# Fitting a minibinder to a methionine sulfoxide reductase

How can one small protein cover both exposed greasy side chains and the charged groups around them? That is the problem posed by this site on peptide-methionine (S)-S-oxide reductase from Chlorellaceae, where leucines and aromatic rings lie among arginines, lysines and acids.

Target sequence: MLFGGLFGSKEKREGKNDGVLHWARSAKKGTELAPAEPPEGLAIATVAGGCFWGLELAYQRLPGVVKTSVGYTDGKNPSPTYEEVCGGYTGHTEAVQMYYNPDECTFESILDEFFAKVDPTTLNRQGNDSGTQYRSVIFYHTEEQKAAAEKAVAAVNEQLKNGTFRIRGKKVETTIQPATDYFLAEDYHQQYLSKGGRFNRPQSAEKGSKDPIRCYG

Starting binder, 91 residues: LLGAHQRFYLFEKIEEGELDAADALLAQYAEESDSPAQRELLARMREGLALYREVAAGMSPEEQEKLREELMQEMNEGFIDAEERAEEAAQ

The two are predicted to dock like this:
């Protein structure tokens, strides 16, 4: 390869394929407002915790979660784009919305997954991503969800104080807010990691998978 | 290390063949970085763009596109390698 080794790596990683994902040719639609209500028989949940690619994959793997999407919410701009949100001026945050079967999955287990994957102790930052568009938020759709979120935050704060949480930190910075309009992100962002991302390297969305997540593909 | 939006913009410019814009982004990200290792990686990526320009000048548009895909894949491996080294250093 002409560029092999130039950027520090001497060996190709196994499993890498040689194609760039070409889904962008079909994915130039603007964003659209998601339905306010879940399909009959399902519950809805919305969370934000940094770049939405890795967080969506985590929820694709969670048993009882039926469907996921990535989107923009909690801002003022109607019909925002990825570029606009990444500029940091729309007020929106990147978020994951899901429909789940309440007979198989509880909102509490959705919150358990949230705190297993998201660093809740940082303000307007997650991993290598900084800005208000990468804030951590639990959006509640019902008063029961609000109460569950308050209980989970309190429990994580106790774990931080006792040193038993998986991350060292001072306190939970994740906020709890009412759910608002959720704008579906562009098609090429949907299920980004499980579809292979830009470089066509799919990460399994199999239910229950414990594989590490490479959040940027 | 670069985040999702910075990598997205960089790769979008390379994919589109906007090489002056890609080089400007790499220069900007290097100026903003506090990490000497990251600055060195980004500098090597600018060298990769320069190598692409030299080699691609005699190629068909289809060959140029495929070579840009190769360049982007190697840049991504560089980012993954840098992330792995940063994680090891934090142990």
């Amino acid at each position: 390869m002409l560029f092999g080794g130039l950027f520090g790596s001497k060996e190709k990683r196994e499993g890498k394929n040689d194609g760039v994902l070409h889904w962008a040719r079909s994915a130039k639609k603007g964003t659209e407002l998601a339905p306010a209500e879940p399909p009959e028989g399902l519950a809805i949940a919305t969370v934000a915790g940094g770049c939405f690619w890795g967080l969506e994959l985590a929820y694709q793997r969670l048993p009882g979660v039926v469907k996921t999407s990535v989107g923009y919410t909690d801002g003022k701009n109607p019909s925002p784009t990825y570029e606009e949100v990444c500029g940091g001026y729309t007020g929106h945050t990147e978020a994951v919305q899901m429909y789940y079967n309440p007979d198989e999955c509880t909102f509490e287990s959705i919150l358990d997954e949230f705190f297993a994957k998201v660093d809740p102790t940082t303000l307007n930052r997650q991993g290598n991503d900084s800005g208000t568009q990468y804030r951590s938020v639990i959006f509640y759709h019902t008063e029961e969800q609000k109460a569950a979120a308050e209980k989970a935050v309190a429990a994580v704060n106790e774990q931080l104080k006792n040193g038993t949480f998986r991350i060292r930190g001072k306190k939970v910075e994740t906020t709890i807010q009412p759910a608002t309009d959720y704008f579906l992100a562009e098609d090429y962002h949907q299920q980004y990691l499980s579809k292979g991302g830009r470089f066509n390297r799919p990460q399994s969305a199999e239910k229950g998978s414990k594989d590490p997540i490479r959040c940027y593909g | 290390l670069l985040g999702a939006h910075q990598r997205f913009y960089l790769f979008e410019k390379i994919e589109e063949g906007e090489l002056d814009a890609a080089d400007a982004l790499l220069a900007q990200y290097a100026e903003e970085s506090d990490s000497p290792a990251q600055r060195e990686l980004l500098a090597r990526m600018r060298e990769g763009l320069a190598l692409y320009r030299e080699v691609a000048a005699g190629m068909s548009p289809e060959e140029q596109e495929k070579l840009r895909e190769e360049l982007m894949q190697e840049m991504n491996e560089g980012f993954i390698d840098a992330e792995e080294r940063a994680e090891e250093a934090a142990q």

All structures here are computed, and each mutant's effect is inferred from a predicted complex rather than measured. Mutations are always in the binder, and each mutant is compared with the parent, the best design so far.

## 1. A4→P and E70→Q

Binder A4, in helix 1, nestles against target C51, W53 and Y216, its backbone hydrogen-bonding to D129. Binder E70, in helix 4, meets target M1, L2 and F3. Would we regret ordering this mutant?

Probably: predicted binding is far worse. P4 stays in place but loses the hydrogen bond, and Q70 only grazes its partners. Proline lacks a backbone NH and strains helices, which may explain the loss.

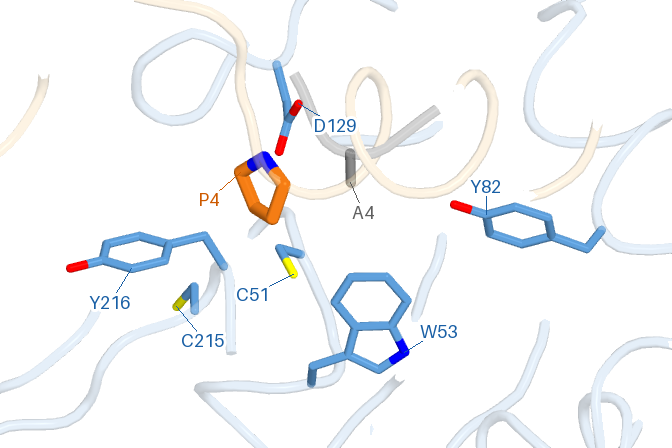
A4→P among target C51, W53, D129 and Y216, with the old side chain gray, the new one orange and the target blue. Only one of the repeated predictions is pictured each time, with dashes for its possible hydrogen bonds; the description keeps to bonds found in a majority of the models.

## 2. L2→M and L41→E

Binder L2, in the opening loop, brushes target N128 and Y216; L41, in helix 3, rests on target F7. Would this mutant outcompete the parent?

No, it is predicted to lose badly. The model cannot place it reliably. A carboxylate is a poor partner for a phenyl ring, though M2 could also be responsible.

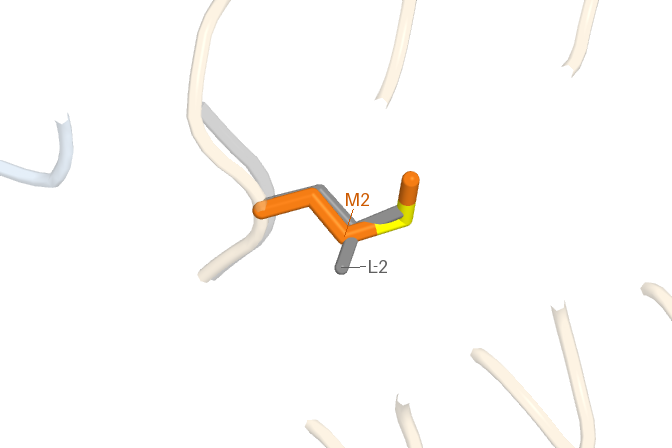
L2→M, with no target residue near enough to draw.

## 3. L51→Q and E83→K

Binder L51, in helix 3, covers target L2 and F3. Binder E83, in helix 4, skims target N128 and Y216. Is this a better or a worse binder?

A much worse one, by prediction, with no dependable docking. Either the lost hydrophobic cover or the charge reversal might be the cause.

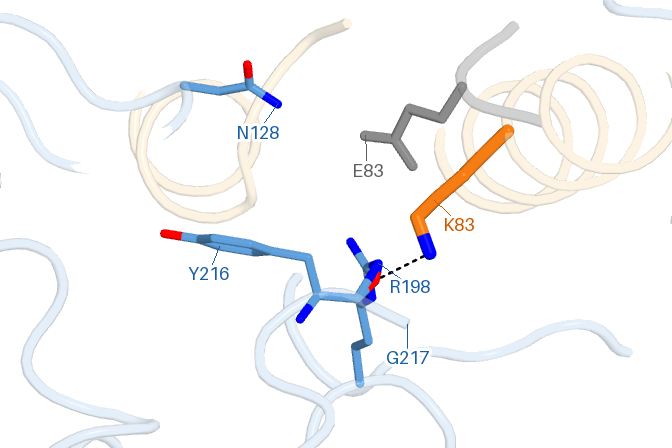
E83→K near target N128, R198, Y216 and G217.

## 4. L2→Y and E83→Q

Binder L2 and E83 both lie at the fringe of target N128 and Y216. What should happen to target engagement?

It probably becomes far weaker. Again no convincing complex emerges. The light original contacts do not explain this, although both positions have now appeared twice in large setbacks.

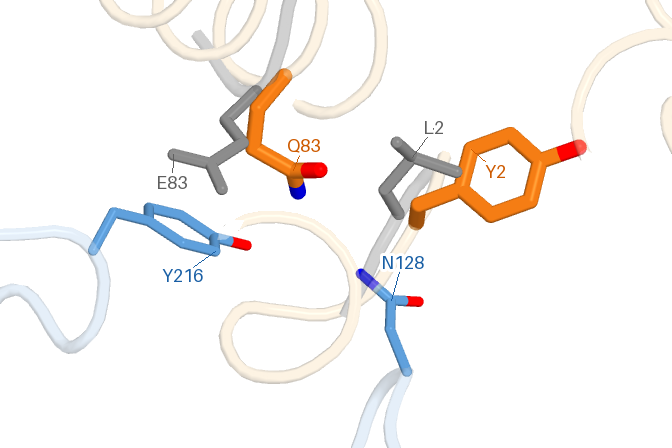
L2→Y and E83→Q near target N128 and Y216.

## 5. M45→F and E70→V

Binder M45, in helix 3, touches target F7, while E70 hydrogen-bonds to the backbone of target L2. Does the mutant bind less or more avidly?

About equally, the model predicts, so the parent stays. F45 still meets target F7, and V70 keeps target F3. Binder E74 picks up backbone hydrogen bonds to target L2 and F3, perhaps covering for E70.

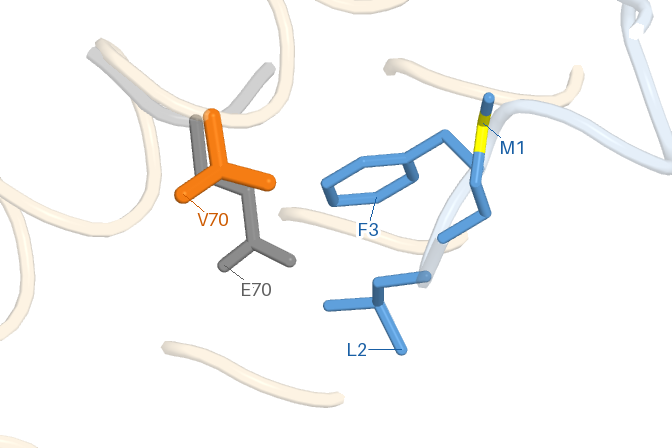
E70→V beside target M1, L2 and F3.

## 6. A4→M and R85→K

Binder A4 sits against target C51, W53 and Y216; R85 has no lasting target contact. What happens to the strength of the complex?

It is predicted to fall sharply. M4 keeps alanine's contacts and hydrogen bond and adds target C215, so no lost contact explains the result. Considering proline too, this niche may suit only a small residue, though neither mutation is tested alone.

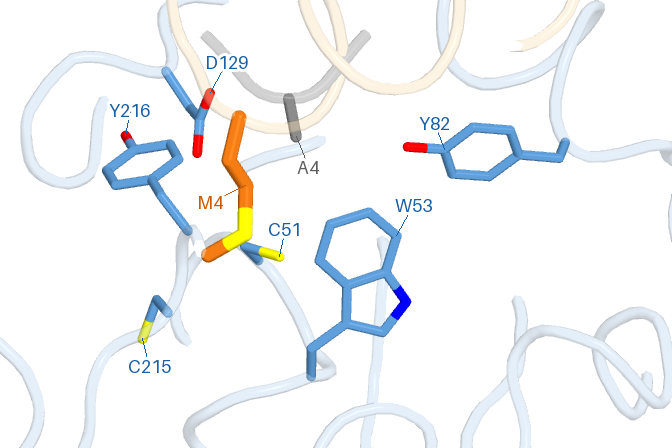
A4→M among target C51, W53, C215 and Y216.

## 7. L41→F and L71→R

Binder L41 leans on target F7, and L71, in helix 4, on target F3 and F7. Would ordering this one be a mistake?

Probably, as predicted binding worsens. The binder shifts, neither new residue holds the target, and binder R44 and M45 also release target F7. Added bulk and charge likely disrupt the hydrophobic cradle around these rings.

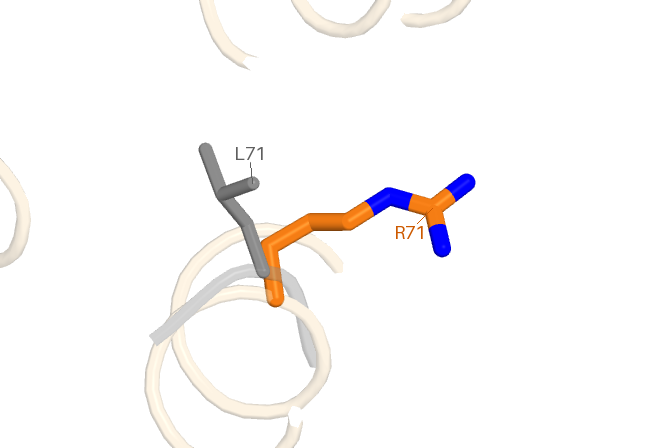
L71→R, with the old binder overlaid on the new pose and no target residue near enough to draw.

## 8. E70→K and E77→R

Binder E70 borders target M1, L2 and F3; E77, in helix 4, forms salt bridges with target R13 and R201. Could this mutant beat the parent to the target?

Plausibly not; it is predicted to lose. K70 hardly reaches target F3, R77 faces the like charge of target R201, and binder E84 loses its bridge to target R13. This basic patch probably prefers acids.

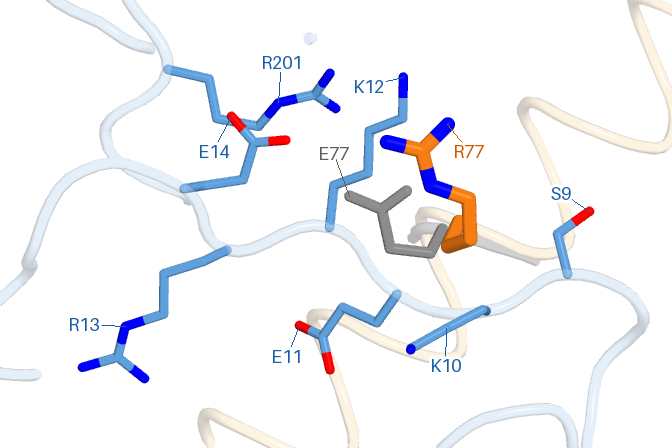
E77→R near target K12, R13 and R201.

## 9. R44→E and L51→R

Binder R44, in helix 3, lies on target F7 and hydrogen-bonds to the L6 backbone. Binder L51 covers target L2 and F3. Does the binder improve or deteriorate?

Neither: predicted binding stays comparable. Both new residues make only glancing contact, so the original contacts seem dispensable. That points suspicion in mutant 3 toward E83→K.

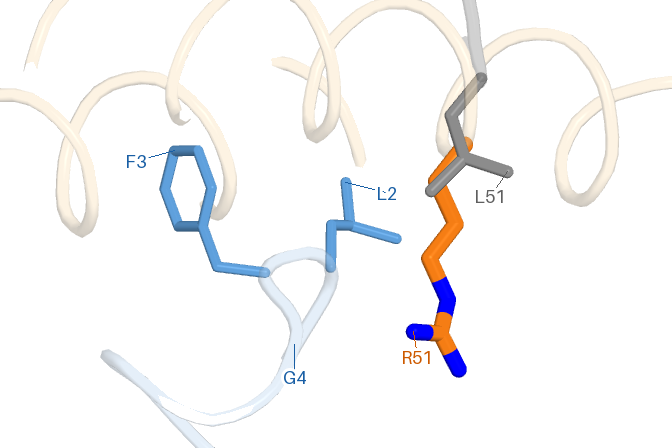
L51→R beside target L2, F3 and G4.

## 10. Q73→E and E74→D

In helix 4, binder Q73 touches target F199 and hydrogen-bonds to the D18 backbone. Binder E74 meets target F3 and F7 and pairs with K16. How should engagement respond?

Probably with no real change. E73 keeps only target F199. D74 trades the salt bridge for backbone hydrogen bonds to target G5, L6 and F7, while binder E77 loosens on target R13. Gains and losses may cancel.

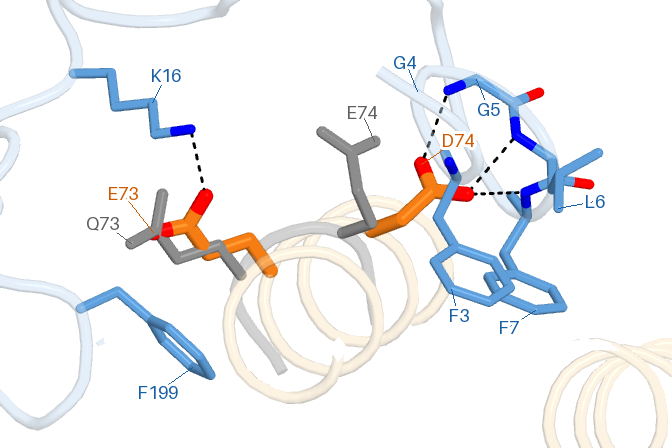
Q73→E and E74→D with target F3 through F7, K16 and F199.

## 11. L1→A and Y9→N

Binder L1 grazes target N128, and Y9, in helix 1, rests on target E83. Is the mutant's grip looser or tighter?

Much the same, by prediction. The A1 backbone hydrogen-bonds to target N128, while N9 only brushes target Y82 and C86. Neither large side chain appears essential.

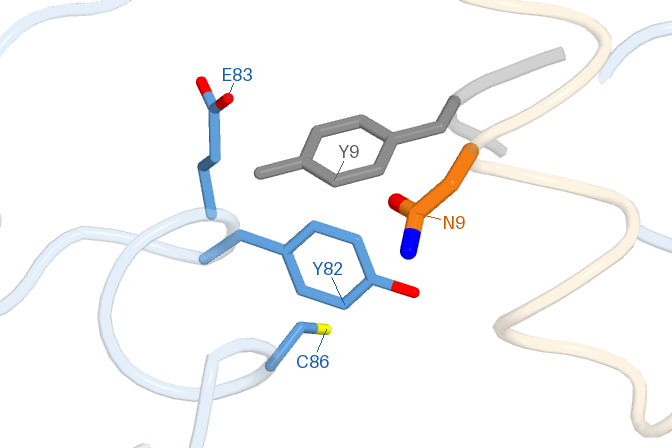
Y9→N near target Y82, E83 and C86.

## 12. Q73→E and N76→H

Binder Q73 and N76, a helical turn apart, both touch target F199; Q73 also bonds to the target D18 backbone. What does this pair do to the complex?

It is predicted to strengthen it, and the mutant becomes the parent. Both residues keep target F199. E73 hydrogen-bonds to target N17, and H76 to the backbone of terminal G217. Histidine's ability to both pack and hydrogen-bond may help, since E73 brought no gain alongside D74, but H76 is never tested alone.

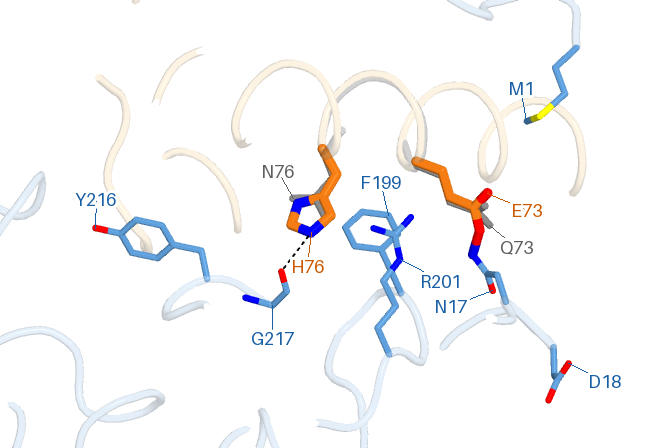
Q73→E and N76→H with target N17, F199 and G217.

## 13. G48→L and E77→S

Binder G48, in helix 3, is just within reach of target F3, L6 and F7; E77 bridges target R13 and R201. Would we be sorry to have ordered this?

Probably; computed binding declines. L48 contacts its three neighbors, but binder L71 and M75 lose target F7, suggesting crowding. S77 forfeits both salt bridges, as arginine did there.

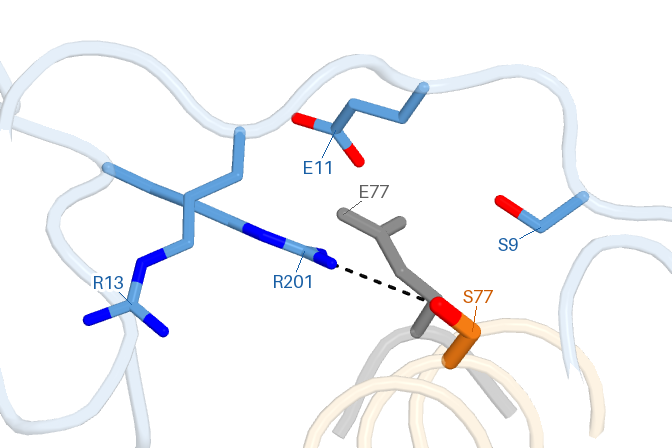
E77→S near target R13 and R201.

## 14. L1→V and E16→R

Binder L1 skims target N128, and E16, in helix 1, has no consistent partner. Would the mutant win a contest with the parent?

Plausibly not; they are predicted to be evenly matched. V1 brushes target N128 and R16 brushes target A24, probably too lightly to matter.

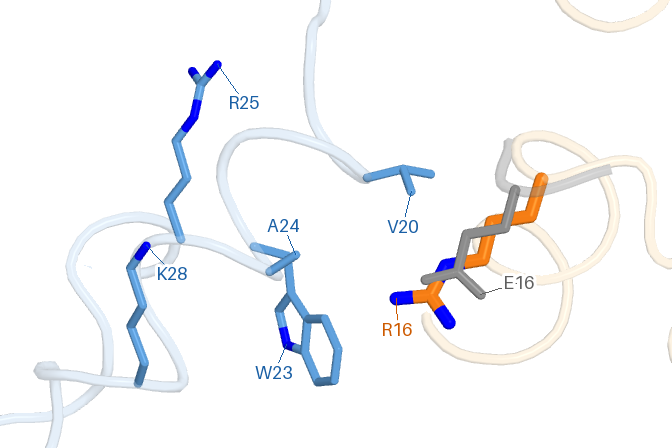
E16→R near target W23, A24 and R25.

## 15. V55→H and E74→F

Binder V55, in helix 3, touches target L2. Binder E74 now lies against target F3, G4 and F7 and pairs with K12. Do we get a better or a worse binder?

A better one, the model predicts, and it becomes the parent. H55 keeps target L2. F74 gives up the salt bridge but packs against all four neighbors, and binder E15 gains a hydrogen bond to target H22. A ring plausibly suits this aromatic cluster, although H55 may share the credit.

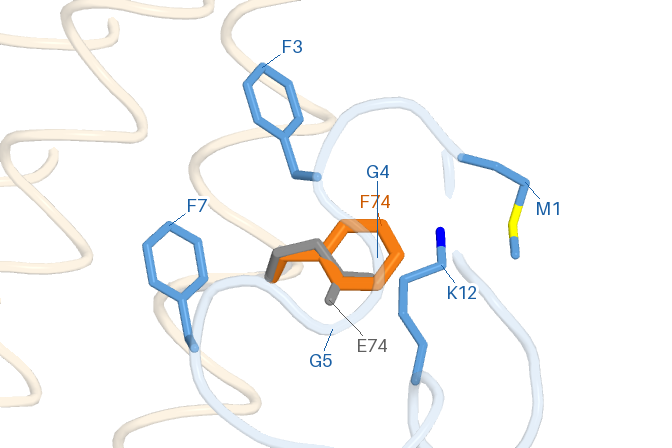
E74→F among target F3, G4, F7 and K12.

## 16. F74→E and H76→E

Binder F74 sits among target F3, G4, F7 and K12; H76 touches target F199 and bonds to G217. What follows for engagement?

It is predicted to be far weaker, with no reliable placement. Earlier parents docked with E74, so E76 is the likelier culprit, perhaps repelled by the target's terminal carboxylate.

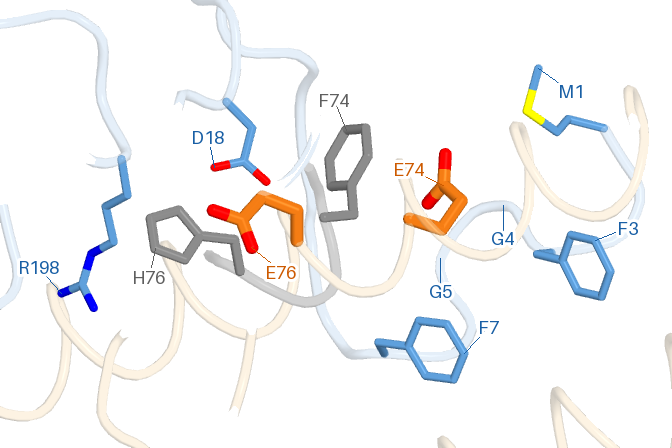
F74→E and H76→E, with target F3, F7, D18 and R198.

## 17. R7→K and E69→S

Binder R7, in helix 1, lies on target Y216. Binder E69, in helix 4, touches target V20 and hydrogen-bonds to H22. Will binding be less or more avid?

Less avid, by prediction. K7 retains target Y216, but S69 reaches only target G19, and binder E15 also loses target H22. Serine may be too short, though lysine could contribute.

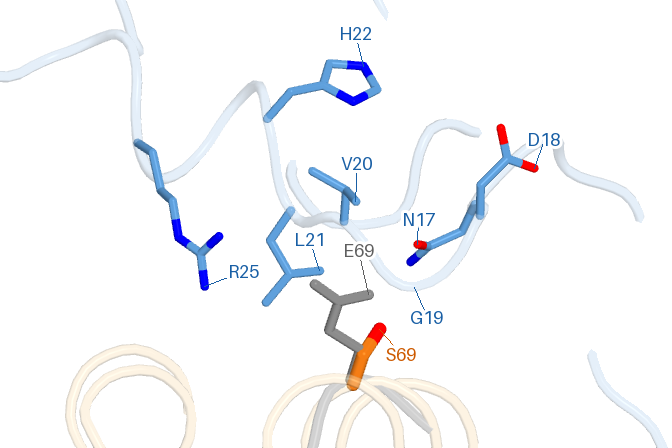
E69→S near target G19, V20 and H22.

## 18. E12→D and A82→L

Binder E12, in helix 1, hydrogen-bonds to target W23; A82 makes no steady contact. How does the complex's strength change?

Not notably, the model predicts, so the parent stays. D12 exchanges target W23 for a salt bridge to R198 but approaches acidic target E83, possibly an even trade. L82 remains unengaged.

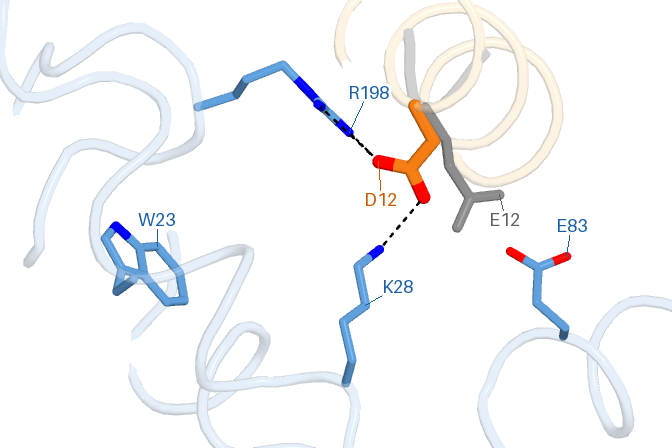
E12→D among target W23, E83 and R198.

## What this target wants

The best design is mutant 15, carrying V55→H, Q73→E, E74→F and N76→H. Its modelled interface is confident, and its predicted binding is far better than the starting binder's.

Final sequence: LLGAHQRFYLFEKIEEGELDAADALLAQYAEESDSPAQRELLARMREGLALYREHAAGMSPEEQEKLREELMEFMHEGFIDAEERAEEAAQ

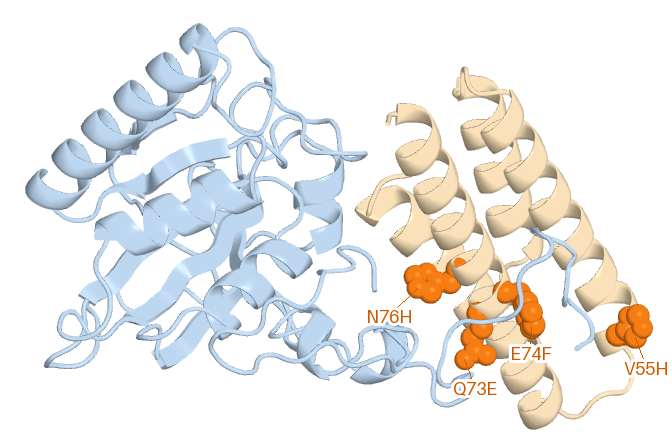
The final complex, target pale blue and binder pale orange, with side chains that differ from the start as orange spheres.

The predictions favor a hydrophobic cradle for target F3 and F7, built from binder L41, M45, L71, F74 and M75, with small G48 leaving room. They favor small A4 against target C51 and Y216, and a ring that can hydrogen-bond, H76, beside target F199 and G217. Binder acids suit the basic patch: E77 for target R13 and R201, supported by D81 and E84 at R13. Long E69 reaches target H22.

Binder positions 1, 9, 16, 44 and 82 look more forgiving. The predictions discourage proline or bulk at 4, charge at 41 or 71, an acid at 76, and losing the acid at 77. Binder L2 and E83 also seem best left alone, despite their faint contacts. Because every mutant pairs two mutations, these preferences for single positions remain inferences.